The target is a PucR family transcriptional regulator from Streptomyces.

Target sequence: MTDASTDPRVGALLELTQGLLTRYTELASSVAGQLPGPVRAELVDHVQTVAQEARDRYAEIAAMPYQSAADRIEDYARQPGIDDAQRRILRGAVRVARGEQL

Starting antibody Fv, numbered sequentially along each chain: VH: QVQLVQSGAEVRKPGASVTVSCKTSGYTFTKYQIVWVRQAPGQGLEWMGVINPYFDITYFAQKFKGRVTLTRDTSTSTVFMELSSLRSDDTAIYYCARWDIDLASEDITLAFDFWGQGTLVTVSS VL: DIVMTQSPLSLPVTPGEAASISCRSSQSVVTKKGNNFLDWYLQKPGQSPQLLIYLASNRFTGVPHRFSGSGSGTEFTLKISRVEAEDVGVYYCMQLYGEPTFGQGTKVEIK

Computed backbone of the complex, before any changes:
Amino acid sequence: MTDASTDPRVGALLELTQGLLTRYTELASSVAGQLPGPVRAELVDHVQTVAQEARDRYAEIAAMPYQSAADRIEDYARQPGIDDAQRRILRGAVRVARGEQL
Amino acid sequence: QVQLVQSGAEVRKPGASVTVSCKTSGYTFTKYQIVWVRQAPGQGLEWMGVINPYFDITYFAQKFKGRVTLTRDTSTSTVFMELSSLRSDDTAIYYCARWDIDLASEDITLAFDFWGQGTLVTVSS
Amino acid sequence: DIVMTQSPLSLPVTPGEAASISCRSSQSVVTKKGNNFLDWYLQKPGQSPQLLIYLASNRFTGVPHRFSGSGSGTEFTLKISRVEAEDVGVYYCMQLYGEPTFGQGTKVEIK
Repeated sequence: MTDASTDPRVGALLELTQGLLTRYTELASSVAGQLPGPVRAELVDHVQTVAQEARDRYAEIAAMPYQSAADRIEDYARQPGIDDAQRRILRGAVRVARGEQL
Repeated sequence: QVQLVQSGAEVRKPGASVTVSCKTSGYTFTKYQIVWVRQAPGQGLEWMGVINPYFDITYFAQKFKGRVTLTRDTSTSTVFMELSSLRSDDTAIYYCARWDIDLASEDITLAFDFWGQGTLVTVSS
Repeated sequence: DIVMTQSPLSLPVTPGEAASISCRSSQSVVTKKGNNFLDWYLQKPGQSPQLLIYLASNRFTGVPHRFSGSGSGTEFTLKISRVEAEDVGVYYCMQLYGEPTFGQGTKVEIK
């Protein structure tokens, strides 16, 4: 799957967002029983709205096309017209972009 | 397996107090609230109150405020219901039940999903 | 308090027949977002109540598909498509919109 969730930074933010949403909804669940009924009804609706918005954004971001610099260089190197010497240089650049050489 | 196991039947005189215990197992005690519901002989169901065992906070039906106390012991996963100033019309079967409130799931839940076996409390002179 | 009124209060049925139980609330138990805070419970003879349906229409785990719930706002229905002998007992609706209250119960019995 080549989507935004494969970017380490985006993946970390998506994980953080999911964790915060989980904690928020768990806290709401833990206190709802002690609320007066009309207040509980408003809380349930509010939590559903926030959770749905967060899920929708998560899905949008996770589905965004993502290609690392290394992946872009690899795709370029596969094009017709790239000769063996050029391809060798590009493979070296891919290894650097992935942190394999210093 | 979620289980709620209640203490045995009690007999009391008017004016006394009674305590019924509800020992839970098969789930994380502090993640779910516990409600108390009673049923007088040949009658329907009447909600009495709820305890949040994590925060140790309670909410009671207006009818029972001042007479009912809910407490818990997290080390034994047990909730206690005390009803004071007993009257003959307090004769009933008292149930504990787990209040499943789950707002984290896309399909939310709000229900009393597992019940204790009930405890008969008889108040007579 | 929100008053829950069930009908009928007694429902004799022949096994294999459909059964329908009505529950009406004195005020709306649906939220602005459409959540119906209405549950159905069955109390079989000599047993504790057991959850059947939550939020008007969702079957609890392990509940046979012959049970279905419907309705919104102030009017709710529990249907049993083909009553079996094990379905006898008292059925209660309960609302969670306000302070929890139960209907009076509907006693379902065979023959």

All structures and binding outcomes here are computer predictions, not measurements.

## Design 1

Problem: Is the starting binder improved by heavy L103V + light Y97L?

Solution: It appears not; predicted binding worsens. Heavy V103 keeps leucine's contacts with target A28, S29, V44 and V47, but light L97 only grazes target A41, where tyrosine packs. Heavy Q33 also loses a hydrogen bond to the target S29 backbone.

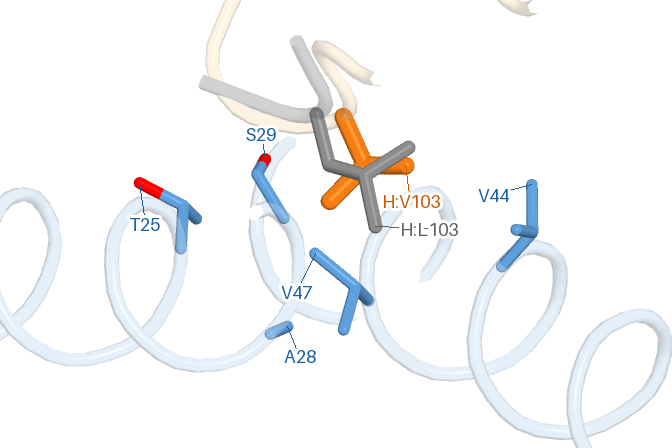
Heavy L103V beside target A28, S29, V44 and V47, with the old side chain gray, the new one orange and target residues blue. Dashes in these pictures mark polar contacts in a single prediction; the text counts only contacts that most of the models share.

## Design 2

Problem: What would you expect from heavy W99F + L103F + E106S?

Solution: Expect weaker binding, likely. Originally, these heavy CDR3 positions touch target G33 and R40, the patch around V44, and R55, respectively. The variant cannot be placed reliably on the target, so contacts offer no explanation.

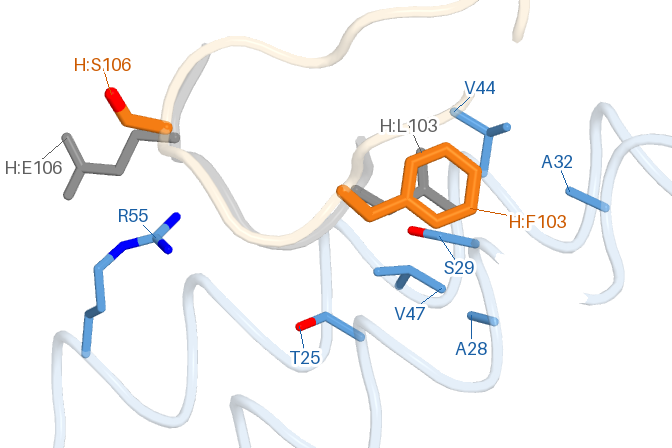
Heavy L103F + E106S with target A28, V44, V47 and R55.

## Design 3

Problem: Is heavy I101F + I108L expected to increase affinity?

Solution: No; a decrease is expected. Heavy F101 still touches target A32 and reaches R40, but trades packing on S29 for a backbone hydrogen bond. Heavy 108 stays peripheral, while light K32 loses its salt bridge to target E42. The larger ring may unsettle the fit.

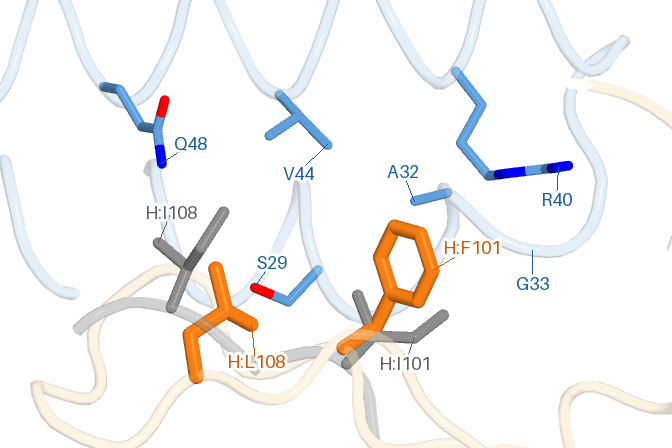
Heavy I101F + I108L with target S29, A32, R40 and Q48.

## Design 4

Problem: Is the light Y97I + G98S variant a weaker or stronger partner?

Solution: Apparently neither, in the prediction. In light CDR3, I97 still rests on target A41, and S98 keeps the backbone hydrogen bond to target R40. Neither contact seems to require the original side chain.

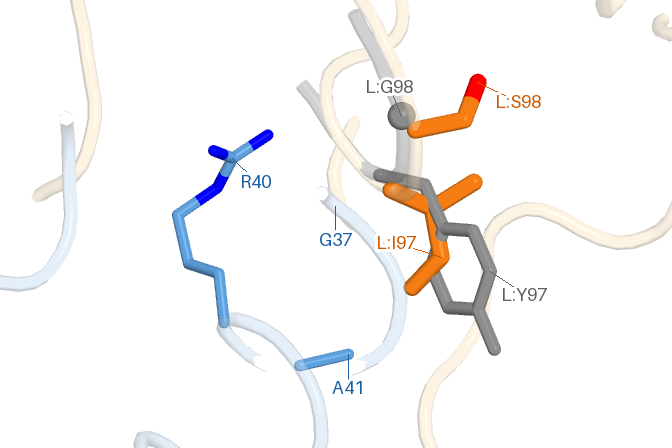
Light Y97I + G98S with target G37, R40 and A41.

## Design 5

Problem: If we make heavy I57N + A104S, do we lose affinity?

Solution: No, we are predicted to gain it. Heavy N57, in CDR2, lies against target Q34 as isoleucine does, and heavy 104 remains marginal. Heavy Y59 gains contact with target P36, while light K32 loses its salt bridge. Polar side chains may suit these edges, though the contacts give no clear reason. This becomes the best design so far, and later designs carry both replacements.

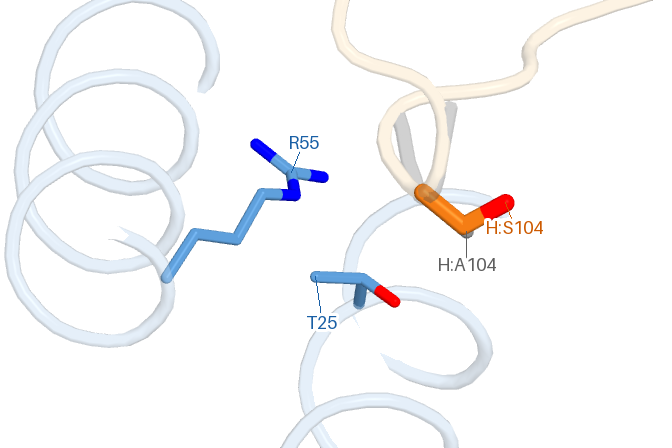
Heavy A104S with target T25 and R55.

## Design 6

Problem: Pick the right word for the binding of light F37L + Y97K: stronger or weaker?

Solution: Neither; it is modelled as about equal to the best design so far. Light L37 keeps target A41 but no longer reaches V44. Light K97 still packs on A41, plausibly through its hydrocarbon stem. Neither replacement is kept.

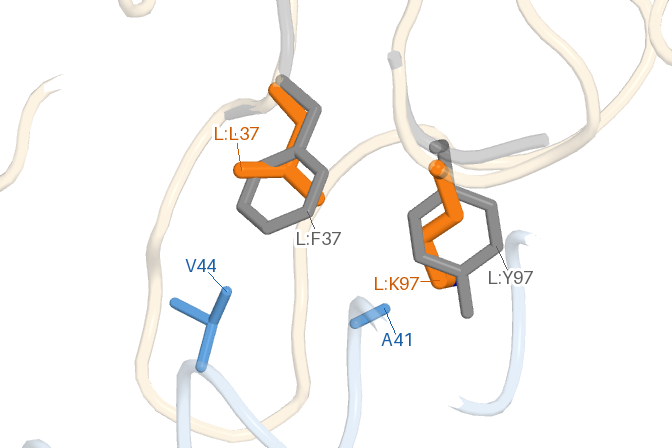
Light F37L + Y97K with target A41 and V44.

## Design 7

Problem: Is this binder improved by light T31E + K33Y?

Solution: It appears not; predicted binding worsens sharply. Both original light CDR1 residues hydrogen-bond to target D45, K33 through its backbone. The variant finds no dependable binding position. Adding a negative charge and removing a positive one beside an aspartate is a plausible cause.

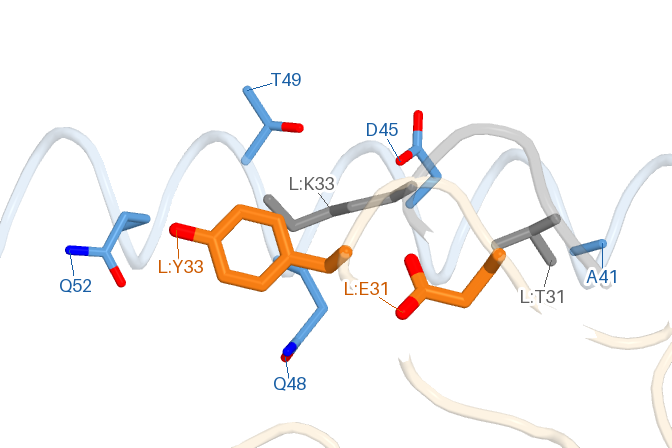
Light T31E + K33Y with target A41, D45, Q48 and T49.

## Design 8

Problem: What would you expect from light T31E + Y97W?

Solution: Expect much weaker binding, likely. Light W97 preserves packing on target A41, but light E31 puts a negative charge where threonine hydrogen-bonds to target D45. Light K32, K33 and N35 lose their hydrogen bonds to D45, although K33 gains a salt bridge there. Both T31E designs fare badly, suggesting charge repulsion.

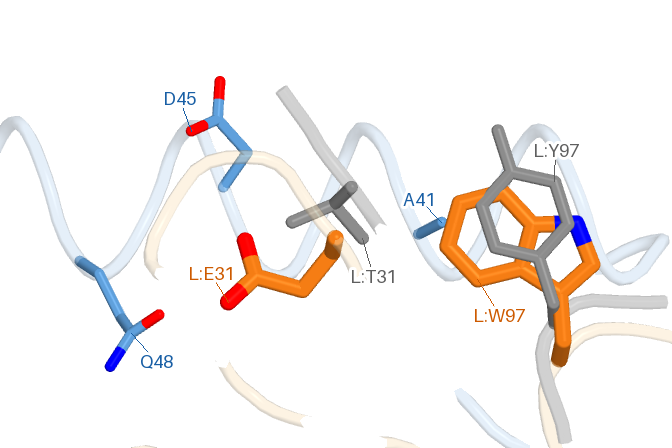
Light T31E + Y97W with target A41, D45 and Q48.

## Design 9

Problem: Is heavy V50I + light Y97P expected to increase affinity?

Solution: No; a large decrease is expected. Heavy I50 now packs on target G33, but light P97 leaves target A41, and heavy Y59 loses target Q34 and P36. Proline may distort its loop, or isoleucine may crowd its neighbours; this pairing cannot separate the two.

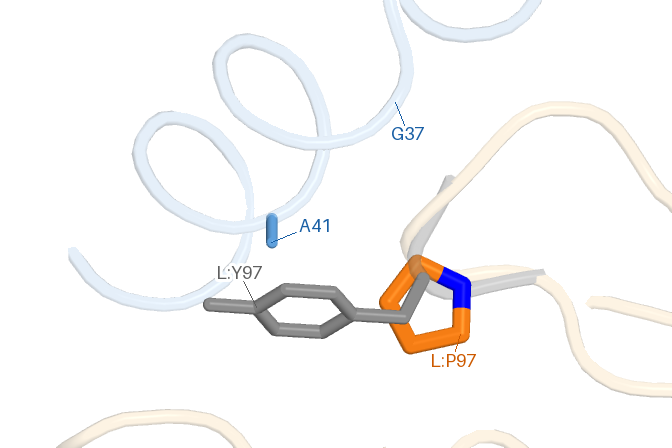
Light Y97P with target G37 and A41.

## Design 10

Problem: Is the heavy L103D + heavy I108V + light F37W variant a weaker or stronger partner?

Solution: Much weaker, the prediction suggests. Heavy D103 abandons target A28, S29 and V44, shifting toward T25, Q48 and R55. Heavy V108 loosens from target Q48, while light W37 adds contact with target D45. Heavy Q33 and N52 lose hydrogen bonds around target S30 and Q34. A carboxylate probably suits leucine's largely nonpolar patch poorly.

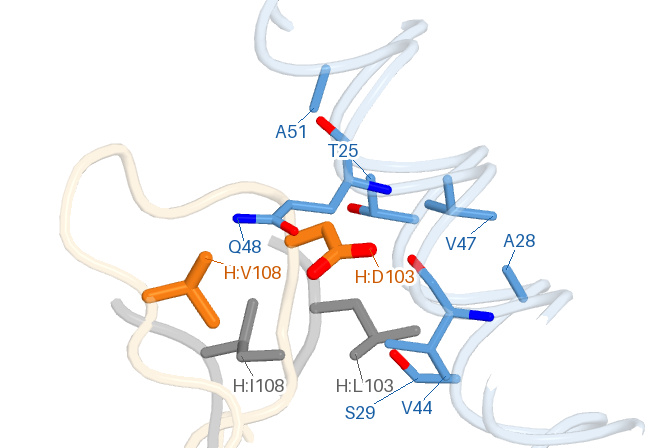
Heavy L103D + I108V with target A28, V44, V47 and Q48.

## Design 11

Problem: If we make heavy D102E + light T31A, do we lose affinity?

Solution: Yes, predicted affinity falls. Heavy 102 hardly meets the target either way. Light A31 lacks the hydroxyl that bonds to target D45, and light N35 loses its bond to D45 too. This suggests that threonine helps organize the loop around that aspartate.

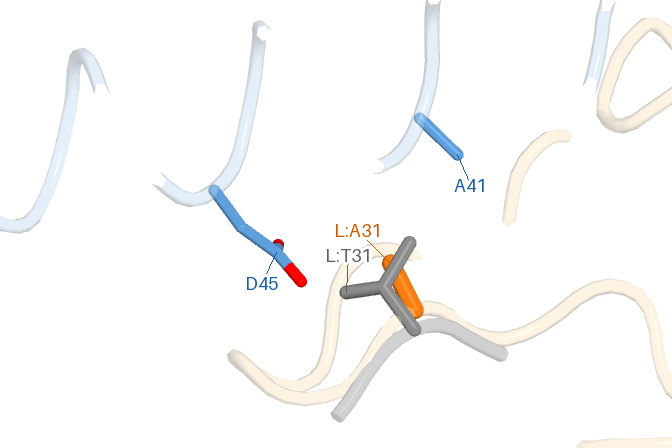
Light T31A with target A41 and D45.

## Design 12

Problem: Pick the right word for the binding of light K33N + Y97R: stronger or weaker?

Solution: Stronger, as modelled. Light N33 keeps lysine's backbone bond to target D45 and adds hydrogen bonds to target Q48, T49 and the D45 backbone. An amide can both donate and accept, which probably suits this polar cluster. Light R97 maintains contact with target A41. Both replacements enter the best design so far.

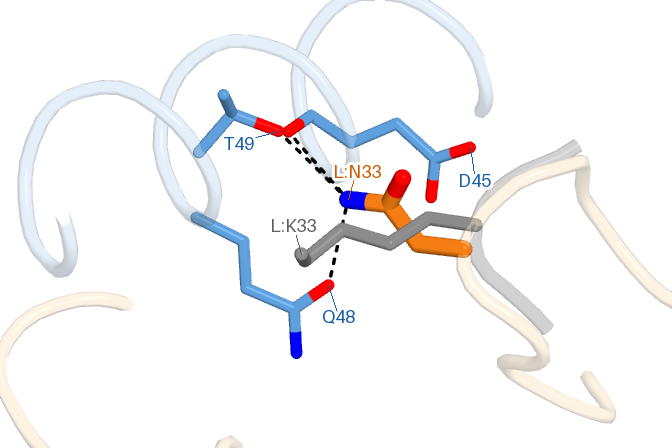
Light K33N with target D45, Q48 and T49.

## Design 13

Problem: Is this binder improved by heavy Q33Y + light G98H?

Solution: It appears not; predicted binding worsens. Heavy Y33, in CDR1, contacts target S30, V31, G33 and Q34, more than glutamine does. However, heavy N52 stops packing on Q34, and light H98 loses the backbone bond to target R40. The added bulk may cost more than it contributes.

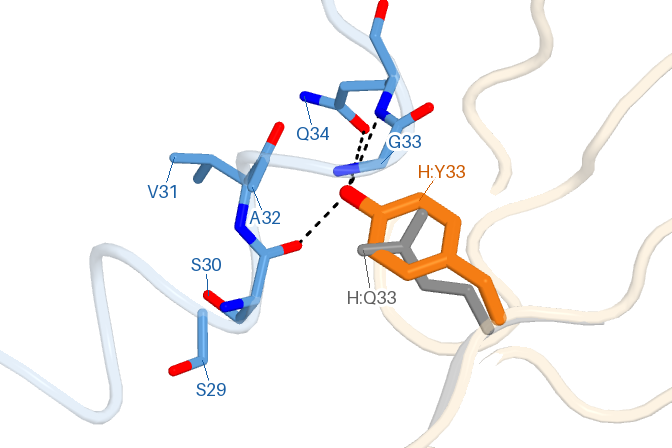
Heavy Q33Y with target S30, V31, G33 and Q34.

## Design 14

Problem: What would you expect from heavy Q33N + Y59F + E106S?

Solution: Expect stronger binding, probably. Heavy N33 keeps the hydrogen bonds to target Q34 and the S30 backbone, and heavy F59 still covers target Q34 and P36. Heavy S106 gives up a salt bridge to target R55. Meanwhile, heavy V50, N52 and F55 gain contacts with target Q34, S30 and L27, respectively, perhaps because the shorter amide lets CDR2 settle closer. All three replacements join the best design so far.

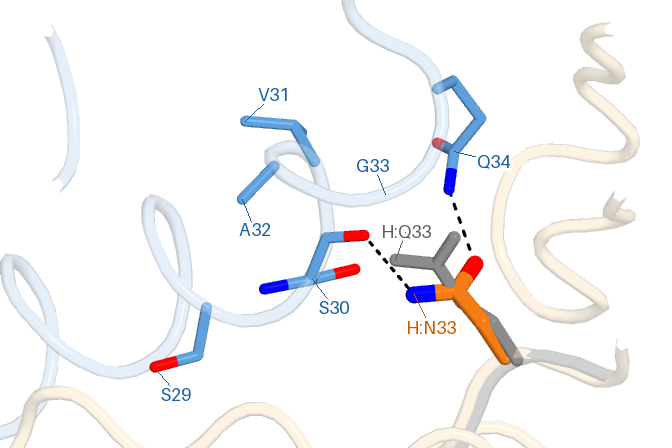
Heavy Q33N with target S30, G33 and Q34.

## Design 15

Problem: Is heavy N33E + D102S expected to increase affinity?

Solution: No; a large decrease is expected. Heavy 102 remains marginal. Heavy E33 still bonds to target Q34 but swaps the S30 backbone for that of G33, and heavy N52 loses its bonds to the S30 and Q34 side chains. Glutamate cannot donate hydrogen bonds as the amide does, which probably disrupts this network.

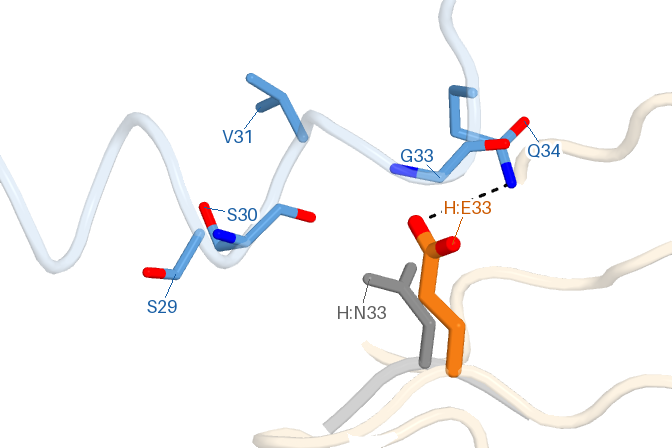
Heavy N33E with target S30, G33 and Q34.

## Design 16

Problem: Is the heavy N52T + L103E + I108T variant a weaker or stronger partner?

Solution: Far weaker, by prediction. No trustworthy complex emerges, so any explanation is tentative. The replacements remove the amide that bonds to target S30 and Q34 and put a charge against target V44 and V47. Heavy 108 has little contact to lose.

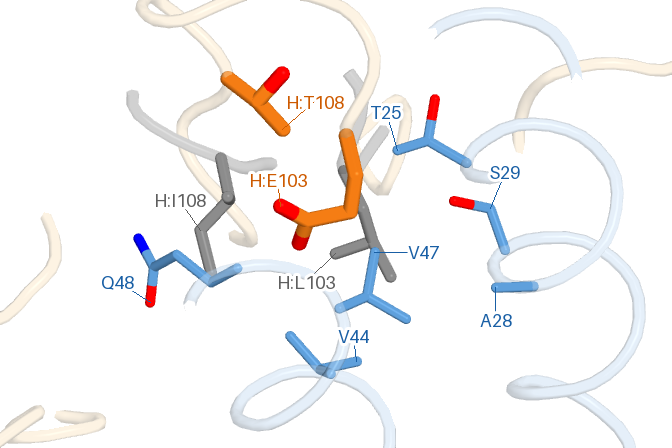
Heavy L103E + I108T with target A28, V44, V47 and Q48.

## What the predictions favor

Design 14 is the best overall, with a confidently modelled interface and far better predicted binding than the start. It carries heavy Q33N + I57N + Y59F + A104S + E106S and light K33N + Y97R.

Final sequence: VH: QVQLVQSGAEVRKPGASVTVSCKTSGYTFTKYNIVWVRQAPGQGLEWMGVINPYFDNTFFAQKFKGRVTLTRDTSTSTVFMELSSLRSDDTAIYYCARWDIDLSSSDITLAFDFWGQGTLVTVSS VL: DIVMTQSPLSLPVTPGEAASISCRSSQSVVTKNGNNFLDWYLQKPGQSPQLLIYLASNRFTGVPHRFSGSGSGTEFTLKISRVEAEDVGVYYCMQLRGEPTFGQGTKVEIK

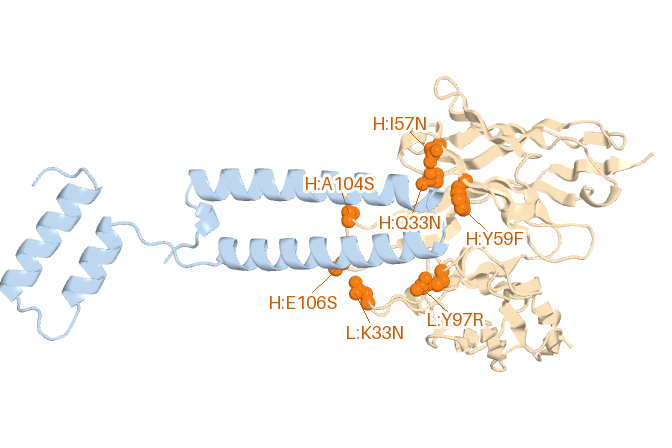
The final complex, with the target pale blue, the binder pale orange and side chains that differ from the start as orange spheres.

Because replacements come in groups, individual preferences are inferences. The predictions favor two polar networks: short amides at heavy 33 and 52 for target S30 and Q34, and light T31, N33 and N35 around target D45, Q48 and T49.

Nonpolar contacts complete the interface. Heavy L103 covers target A28, V44 and V47, heavy I101 meets A32, and aromatic heavy F55, F59 and W99 rest on target L27 and V31, Q34 and P36, and G33 and R40, respectively. Light 97 accepts varied side chains that reach target A41, while the backbones of light 96 and 98 hold target R40. The salt bridges to target E42 and R55 appear dispensable.

Above all, the predictions favor avoiding acidic side chains at light 31, heavy 33 and heavy 103, along with replacements that pull light CDR3 away from target R40 and A41.